Mutating a minibinder against a CRM domain protein

The target was a CRM domain-containing protein from Lactobacillaceae.

Target sequence: MEILSGKQKRYLRSQGNQLPAIFSVGKNGLTKIWLGQVLDALRVHELIKISLQQSAVVDIDAAIKFIQKNSQIMIAQKIGHTLLLYLPSSNPDYQKISVEVNELAH

Starting binder sequence: SLRLVKMARVTVTVTKKDGSVQTYPVEMPAPEGVSDEEKKKIIIEKTIKFLKKFLMGEPFEAKVEKYEEYEEEQ

Co-folded model of the target and the binder:
């Protein structure tokens, strides 16, 4: 698992700034089904934003731990109750953001 | 200094042609300087546009289940 450099994080944040949050976590909490949806989305989009609703039973730090324990997803940004999630796609047809990130390698 | 950001959440149920059904809560900042009616219209339009792109152009029917406005600390 690679660590994102400052330049890479800035690029990812710039690409994610205007993204709506999707798959927001509510009263049902963090589940493997939810994580599967997130992973499927990242395989295509490489960068998504998720959030915790006020009704969520877990806090943001617990969400980060769950994601990191159960996947290779990188956290590009944490602001309030939102996370910007990054995972390079293994499918070259979807490798757009990761091409730029790799050119900014540390 | 903390800042309150006006937000909206639109909950959309998507039905694909294969009959699969999925519900997406989508959250974004709410526009300022527009009427409440115009604000809701803009946010729903942006939500549907985002979902079309997110689903890679796959055809779907969308039903808006819920529209919420709230404030969130930065």
């Amino acid at each position: 698992m690679e660590i994102l450099s400052g330049k890479q994080k800035r690029y990812l944040r710039s690409q994610g700034n205007q993204l709506p949050a999707i798959f927001s976590v509510g009263k049902n909490g963090l589940t493997k089904i939810w994580l599967g949806q997130v992973l499927d989305a990242l395989r295509v989009h490489e960068l998504i934003k998720i959030s915790l609703q006020q009704s969520a039973v877990v806090d943001i730090d617990a969400a980060i731990k769950f994601i990191q324990k159960n996947s290779q997803i990188m956290i590009a940004q944490k602001i309030g109750h939102t996370l910007l999630l990054y995972l390079p796609s293994s499918n070259p047809d979807y490798q757009k953001i990761s091409v730029e990130v790799n050119e900014l390698a540390h | 200094s903390l800042r309150l950001v006006k937000m909206a959440r639109v909950t959309v149920t998507v039905t694909k042609k294969d009959g699969s059904v999925q519900t997406y809560p989508v959250e974004m900042p709410a526009p300022e300087g527009v009427s409440d009616e115009e604000k809701k219209k803009i946010i729903i339009e942006k939500t549907i546009k985002f979902l079309k792109k997110f689903l890679m152009g796959e055809p779907f029917e969308a039903k808006v289940e819920k529209y919420e406005e709230y404030e969130e600390e930065q």

All structures described here were computed, and the effects on binding are predictions that have not been tested by experiment.

Round 1 changed binder glutamate 27, on the second strand, to arginine. In this variant, predicted binding was far weaker than in the parent, the best design so far. Glu27 had formed a backbone hydrogen bond with target Ala21 and had also hydrogen-bonded to target Ser24 and Ser51. With Arg27, the binder could not be placed reliably on the target, perhaps because a longer, positively charged side chain did not fit beside those serines. The starting design remained the parent.

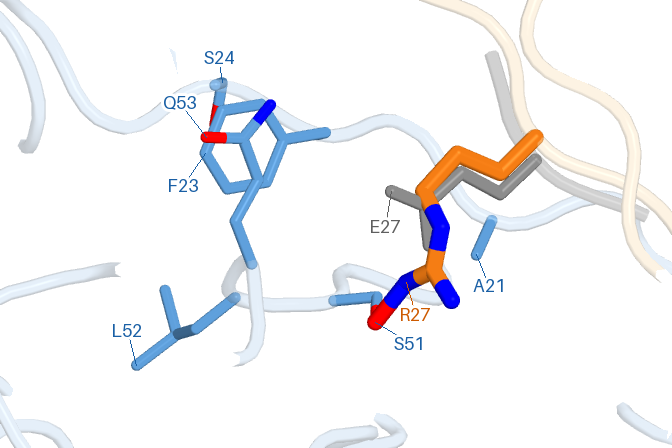
Glutamate 27 to arginine near target Ala21, Ser24 and Ser51, with the old side chain in gray, the new one in orange and target residues in blue. These views use one predicted model apiece and draw its polar contacts as dashes; the text counts only contacts that most of the models share.

Round 2 changed phenylalanine 54, in the binder's helix, to glutamate. With this mutation present, the binder's hold was expected to loosen greatly. Phe54 had rested against target Ile22, Phe23, Ala41 and His45, with its backbone hydrogen-bonded to that histidine. The variant had no convincing bound arrangement, probably because this largely nonpolar patch offered little compensation for taking a carboxylate out of water. Phe54 was retained.

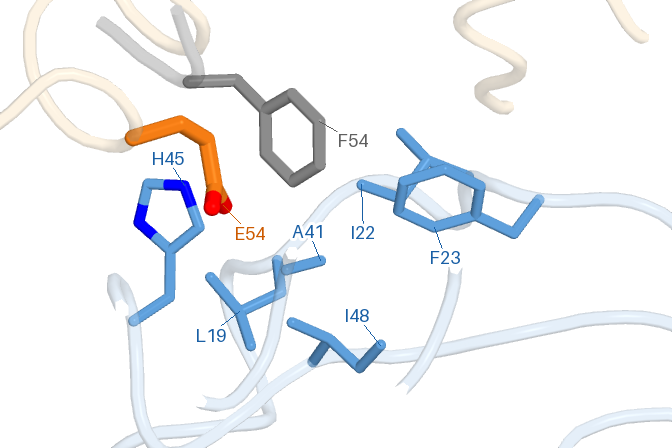
Phenylalanine 54 to glutamate, with target Ile22, Phe23, Ala41 and His45.

Round 3 changed phenylalanine 50, a turn earlier in the same helix, to tyrosine. The model indicated that the interface stayed about as strong as before. Both rings lay against target Pro20 and Ile22, so the added hydroxyl appeared to be tolerated without contributing anything new. The parent was unchanged.

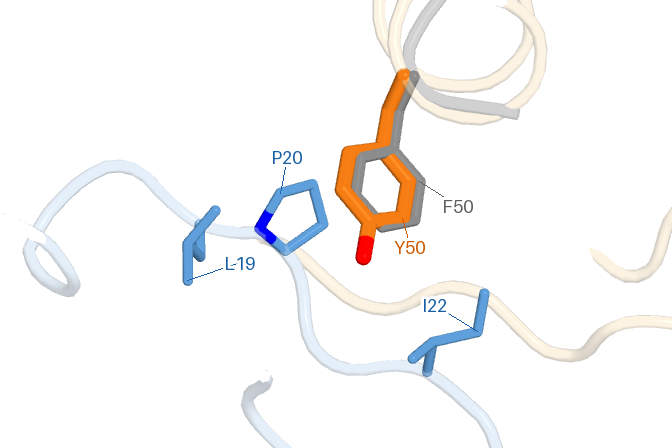
Phenylalanine 50 to tyrosine beside target Leu19, Pro20 and Ile22.

Round 4 changed binder arginine 9 to histidine and tyrosine 24 to methionine. Together, they pushed predicted binding sharply downward. Arg9, on the first strand, had leaned on target Gln53, whereas His9 only grazed target Ser24. Tyr24, on the second strand, had covered target Ile22 and Phe23, whereas Met24 scarcely reached Ile22. Losing a broad ring from a hydrophobic surface was a plausible cause, but the effects of the mutations could not be separated. Both were discarded.

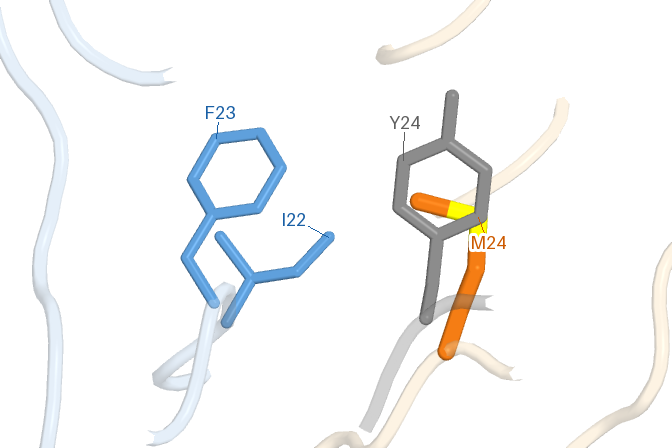
Tyrosine 24 to methionine beside target Ile22 and Phe23.

Round 5 changed proline 25, on the binder's second strand, to phenylalanine. This was a likely setback for binding. Pro25 had fitted against target Phe23 and Ser24, while Phe25 met Ser24 and Gln53. Elsewhere, binder Arg9 lost its contact with target Gln53, and binder Val26 came away from target Pro20. The larger ring seemed to gain its new contact at the expense of existing packing, and proline was kept.

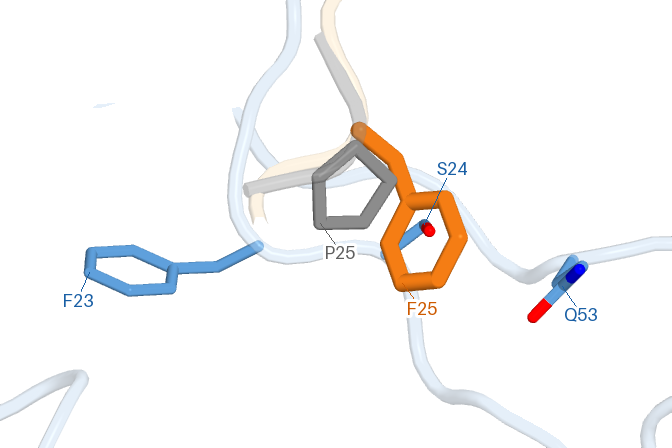
Proline 25 to phenylalanine, with target Phe23, Ser24 and Gln53.

Round 6 changed binder glutamate 27 to serine and phenylalanine 50 to tyrosine. In this variant, modeled binding was stronger than in the parent. Ser27 kept the backbone hydrogen bond to target Ala21 but gave up glutamate's bonds to target Ser24 and Ser51. Tyr50 preserved the packing against target Pro20 and Ile22.

Because tyrosine alone had made little difference in round 3, serine was the likelier source of the gain, although it was not tested alone. The contacts did not explain the improvement; possibly, partly burying glutamate's charge had cost more than its hydrogen bonds repaid. The double mutant became the parent.

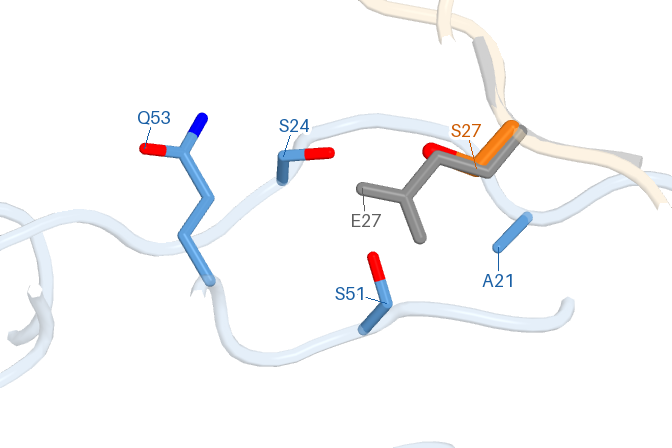
Glutamate 27 to serine near target Ala21, Ser24 and Ser51.

Round 7 changed binder proline 25 to arginine and methionine 56 to alanine. With both present, the binder's grip was predicted to slacken severely. Arg25 kept the backbone hydrogen bond that Pro25 made to target Phe23 in the new parent, but lost proline's packing against Phe23 and Ser24. In a binder loop, Met56 had lain across target Val44 and His45, while the short Ala56 merely brushed Val44.

The binder also shifted, bringing its Gln22 and Tyr24 to target Ser24, while its Arg9, Tyr24 and Val26 lost target Gln53, Phe23 and Pro20, respectively. This round alone could not apportion the damage, and neither mutation was kept.

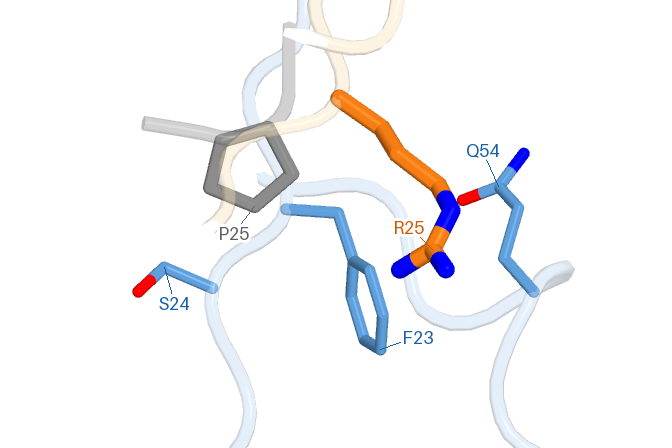
Proline 25 to arginine, with target Phe23, Ser24 and Gln54.

Round 8 changed binder proline 25 to arginine on its own. According to the model, this greatly weakened the interface. The backbone bond to target Phe23 again survived while proline's packing disappeared and the binder moved. Binder Arg25 and Thr23 now met target Val25, and binder Gln22 hydrogen-bonded to target Ser24. However, binder Tyr24 and Phe54 both left target Phe23, and binder Arg9 left target Gln53. Arginine was thus sufficient for a large predicted loss even with Met56 intact, apparently because the new contacts could not replace the original fit. It was rejected.

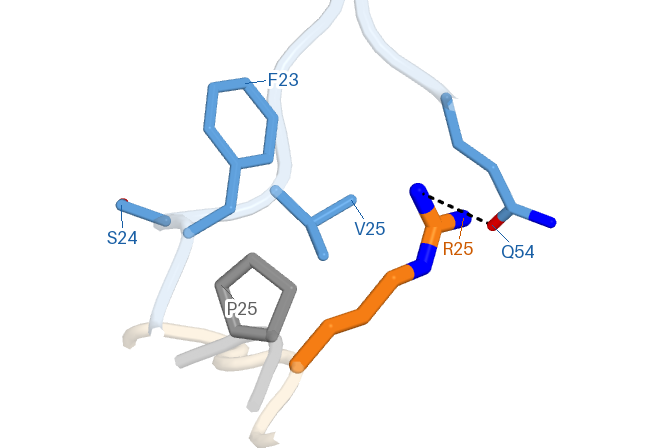
Proline 25 to arginine, with target Phe23, Ser24 and Val25.

Round 9 changed tyrosine 50 to valine and phenylalanine 54 to leucine in the binder's helix. The pair drove computed binding steeply downward. The parent's rings had together covered target Pro20, Ile22, Phe23, Ala41 and His45, and without them no dependable complex emerged. Since valine and leucine are both nonpolar, hydrophobicity alone appeared insufficient, and the reach or flat face of a ring probably mattered at one or both sites. The parent stood.

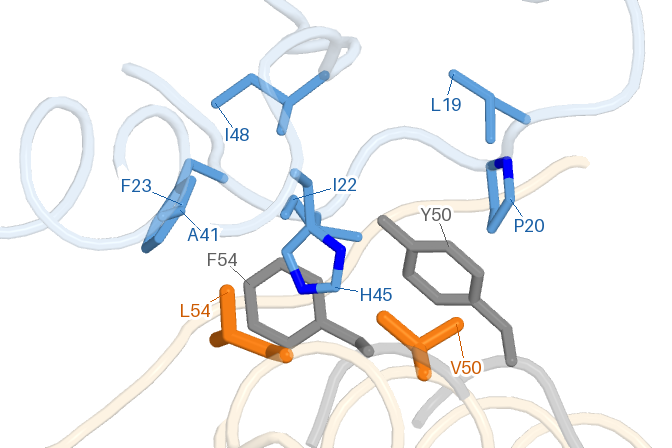
Tyrosine 50 to valine and phenylalanine 54 to leucine, with target Pro20, Ile22, Phe23 and His45.

Round 10 changed leucine 51, also in the binder's helix, to phenylalanine. This was predicted to be a major setback. Leu51 had made only glancing contact with target Ile22, yet Phe51 left the binder's position on the target uncertain. So slight a contact did not explain the loss, though the bulkier ring may have disturbed the seating of the helix that carries Tyr50 and Phe54. Leucine stayed.

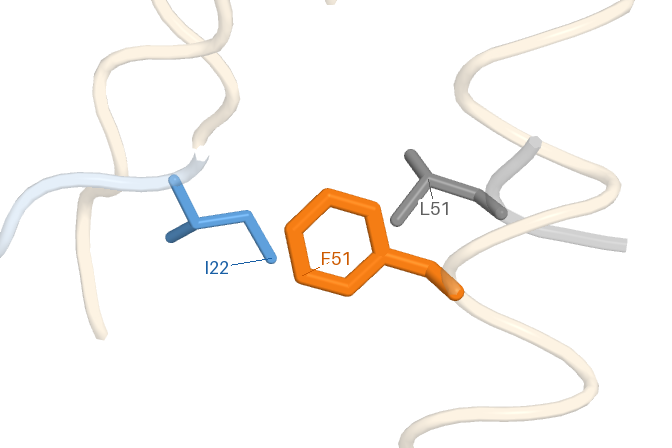
Leucine 51 to phenylalanine beside target Ile22.

Round 11 changed binder proline 25 to tyrosine. In this variant, the computed association was much weaker than in the parent. Tyr25 retained the backbone bond to target Phe23 but no longer nestled against Phe23 and Ser24. Binder Arg9, Val26 and Met56 also lost target Gln53, Pro20 and His45, respectively. Phenylalanine, arginine and tyrosine had now all fared poorly here, suggesting that the site suited proline's compact ring or its constrained backbone. Pro25 was again retained.

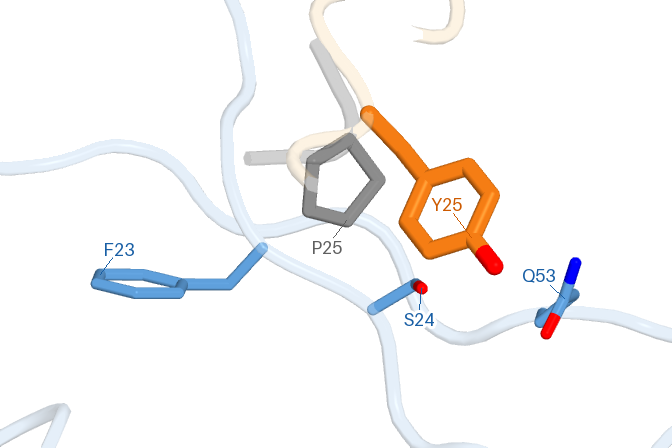
Proline 25 to tyrosine, with target Phe23, Ser24 and Gln53.

Round 12 changed binder arginine 9 to leucine. With leucine in place, the binder's hold was expected to stay about the same. Leu9 lay against target Gln53 as arginine had, and binder Ser27 gained a hydrogen bond to target Ser51. A positive charge at position 9 therefore seemed unnecessary, but leucine offered no clear advantage and was not carried forward.

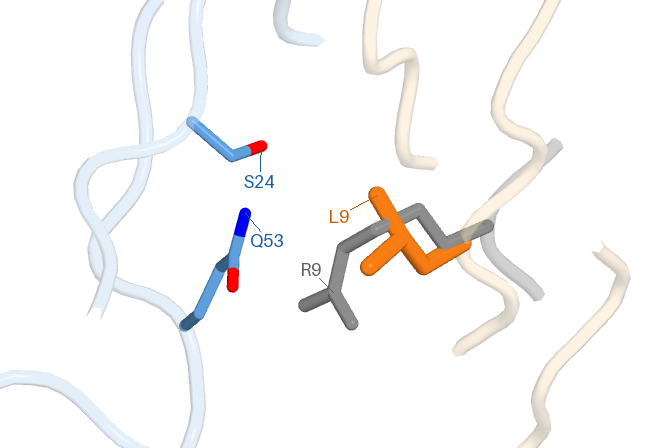
Arginine 9 to leucine near target Ser24 and Gln53.

Round 13 changed binder arginine 9 to threonine and serine 27 to isoleucine. The model suggested that these left the strength of the interface essentially intact. Thr9 lost the contact with target Gln53 and found no lasting replacement. Ile27 kept the backbone bond to target Ala21 and added packing against Ala21 and Ser51, while binder Pro25 lost its packing against target Phe23 and Ser24. The gains and losses may have canceled, and the parent was kept.

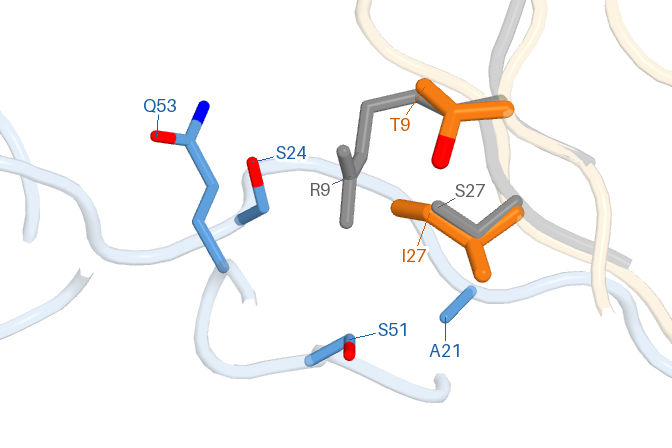
Arginine 9 to threonine and serine 27 to isoleucine, with target Ala21, Ser24, Ser51 and Gln53.

Round 14 changed glutamate 72, on the binder's third strand, to aspartate. This pushed predicted binding upward. Glu72 had only skimmed target Ile79, His81 and Thr82. Asp72 settled against Gly80 and His81 in a target loop, hydrogen-bonding to both the backbone and the side chain of that histidine. As the charge was unchanged, the benefit probably came from geometry: a side chain shorter by one methylene could hold its carboxylate at a better distance, with less flexibility to lose on binding. This variant became the parent.

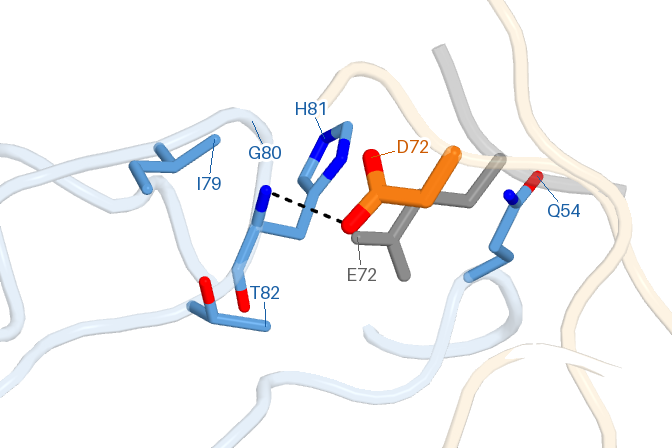
Glutamate 72 to aspartate near target Ile79, Gly80, His81 and Thr82.

Round 15 changed binder phenylalanine 54 to tyrosine and tyrosine 70 to glutamine. The combination was a predicted step backward. Tyr54 kept the contacts with target Ile22 and His45, including the backbone hydrogen bond, but lost Phe23 and Ala41. On the binder's third strand, Tyr70 had hardly reached target Gln54, whereas Gln70 hydrogen-bonded to it and rested against target Gln53. Binder Tyr24 and Pro25 also lost their packing against target Phe23 and Ser24, respectively. A hydroxyl in the nonpolar patch may have outweighed the new polar contact, though neither mutation was tested alone. Both were dropped.

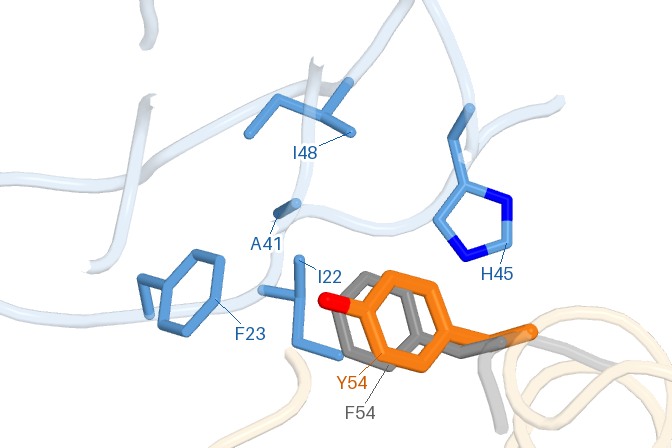
Phenylalanine 54 to tyrosine, with target Ile22, Phe23, Ala41 and His45.

Round 16 changed binder tyrosine 50 to valine by itself. In this variant, predicted binding was far weaker than in the parent. Tyr50 had spanned target Pro20 and Ile22, and with Val50 the model found no trustworthy placement for the binder. Unlike in round 9, binder Phe54 was still present, so valine alone was enough to cause the loss. Its short, branched side chain probably could not cover the surface that either aromatic ring had reached, and it is also less favorable in a helix. Tyr50 was retained.

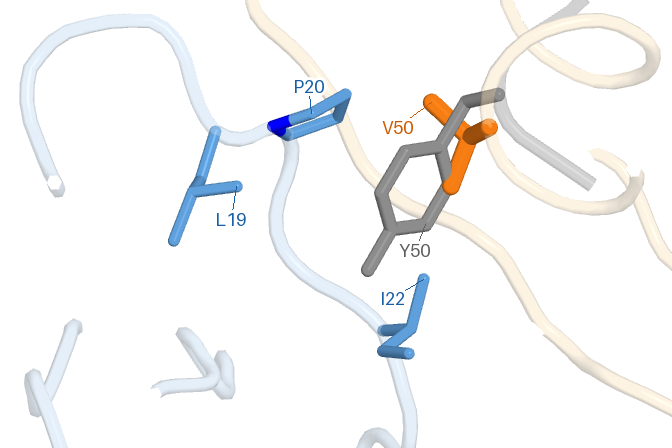
Tyrosine 50 to valine beside target Leu19, Pro20 and Ile22.

Round 17 changed binder aspartate 72 to tyrosine. With tyrosine there, the binder's hold was predicted to loosen. Tyr72 still lay against target Gly80 and His81, but the hydrogen bonds to His81 were gone. This supported the inference that aspartate's value lay in its well-placed polar contacts more than in packing alone. The mutation was discarded.

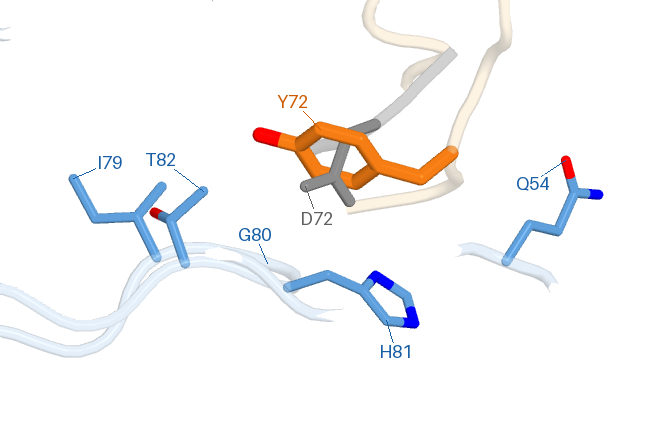
Aspartate 72 to tyrosine near target Gly80 and His81.

The best design overall was the parent from round 14, carrying glutamate 27 to serine, phenylalanine 50 to tyrosine and glutamate 72 to aspartate. Its interface was modeled with confidence, and it was predicted to bind far better than the starting design.

Final binder sequence: SLRLVKMARVTVTVTKKDGSVQTYPVSMPAPEGVSDEEKKKIIIEKTIKYLKKFLMGEPFEAKVEKYEEYEDEQ

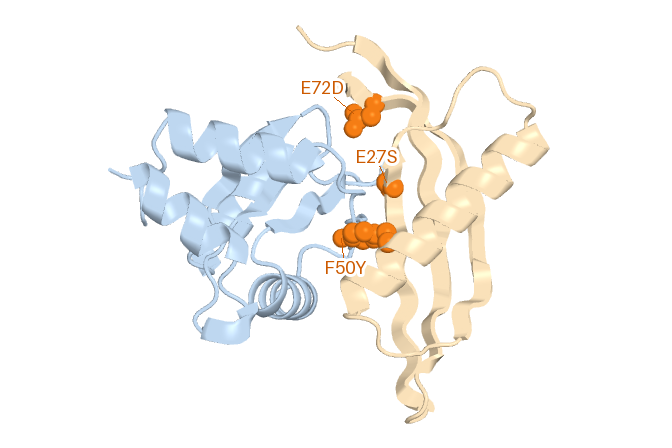
The final complex, with the target in pale blue, the binder in pale orange and the side chains that differ from the start as orange spheres.

Taken together, the predictions favored a binder whose second strand paired with the backbone of target Ala21 and Phe23, surrounded by nonpolar packing. In the helix, they favored phenylalanine or tyrosine at position 50 over target Pro20 and Ile22, and phenylalanine at 54 against target Ile22, Phe23, Ala41 and His45. Binder Tyr24, Val26, Met28 and Met56 completed that surface. Binder position 25 did best with proline, position 27 with an uncharged residue such as serine, and position 72 with a short aspartate able to hydrogen-bond to target His81, while position 9 was more permissive. The predictions argued against large side chains at binder position 25, arginine at 27, valine at 50, phenylalanine at 51, glutamate at 54, and exchanging the hydrogen bonds at 72 for bulk.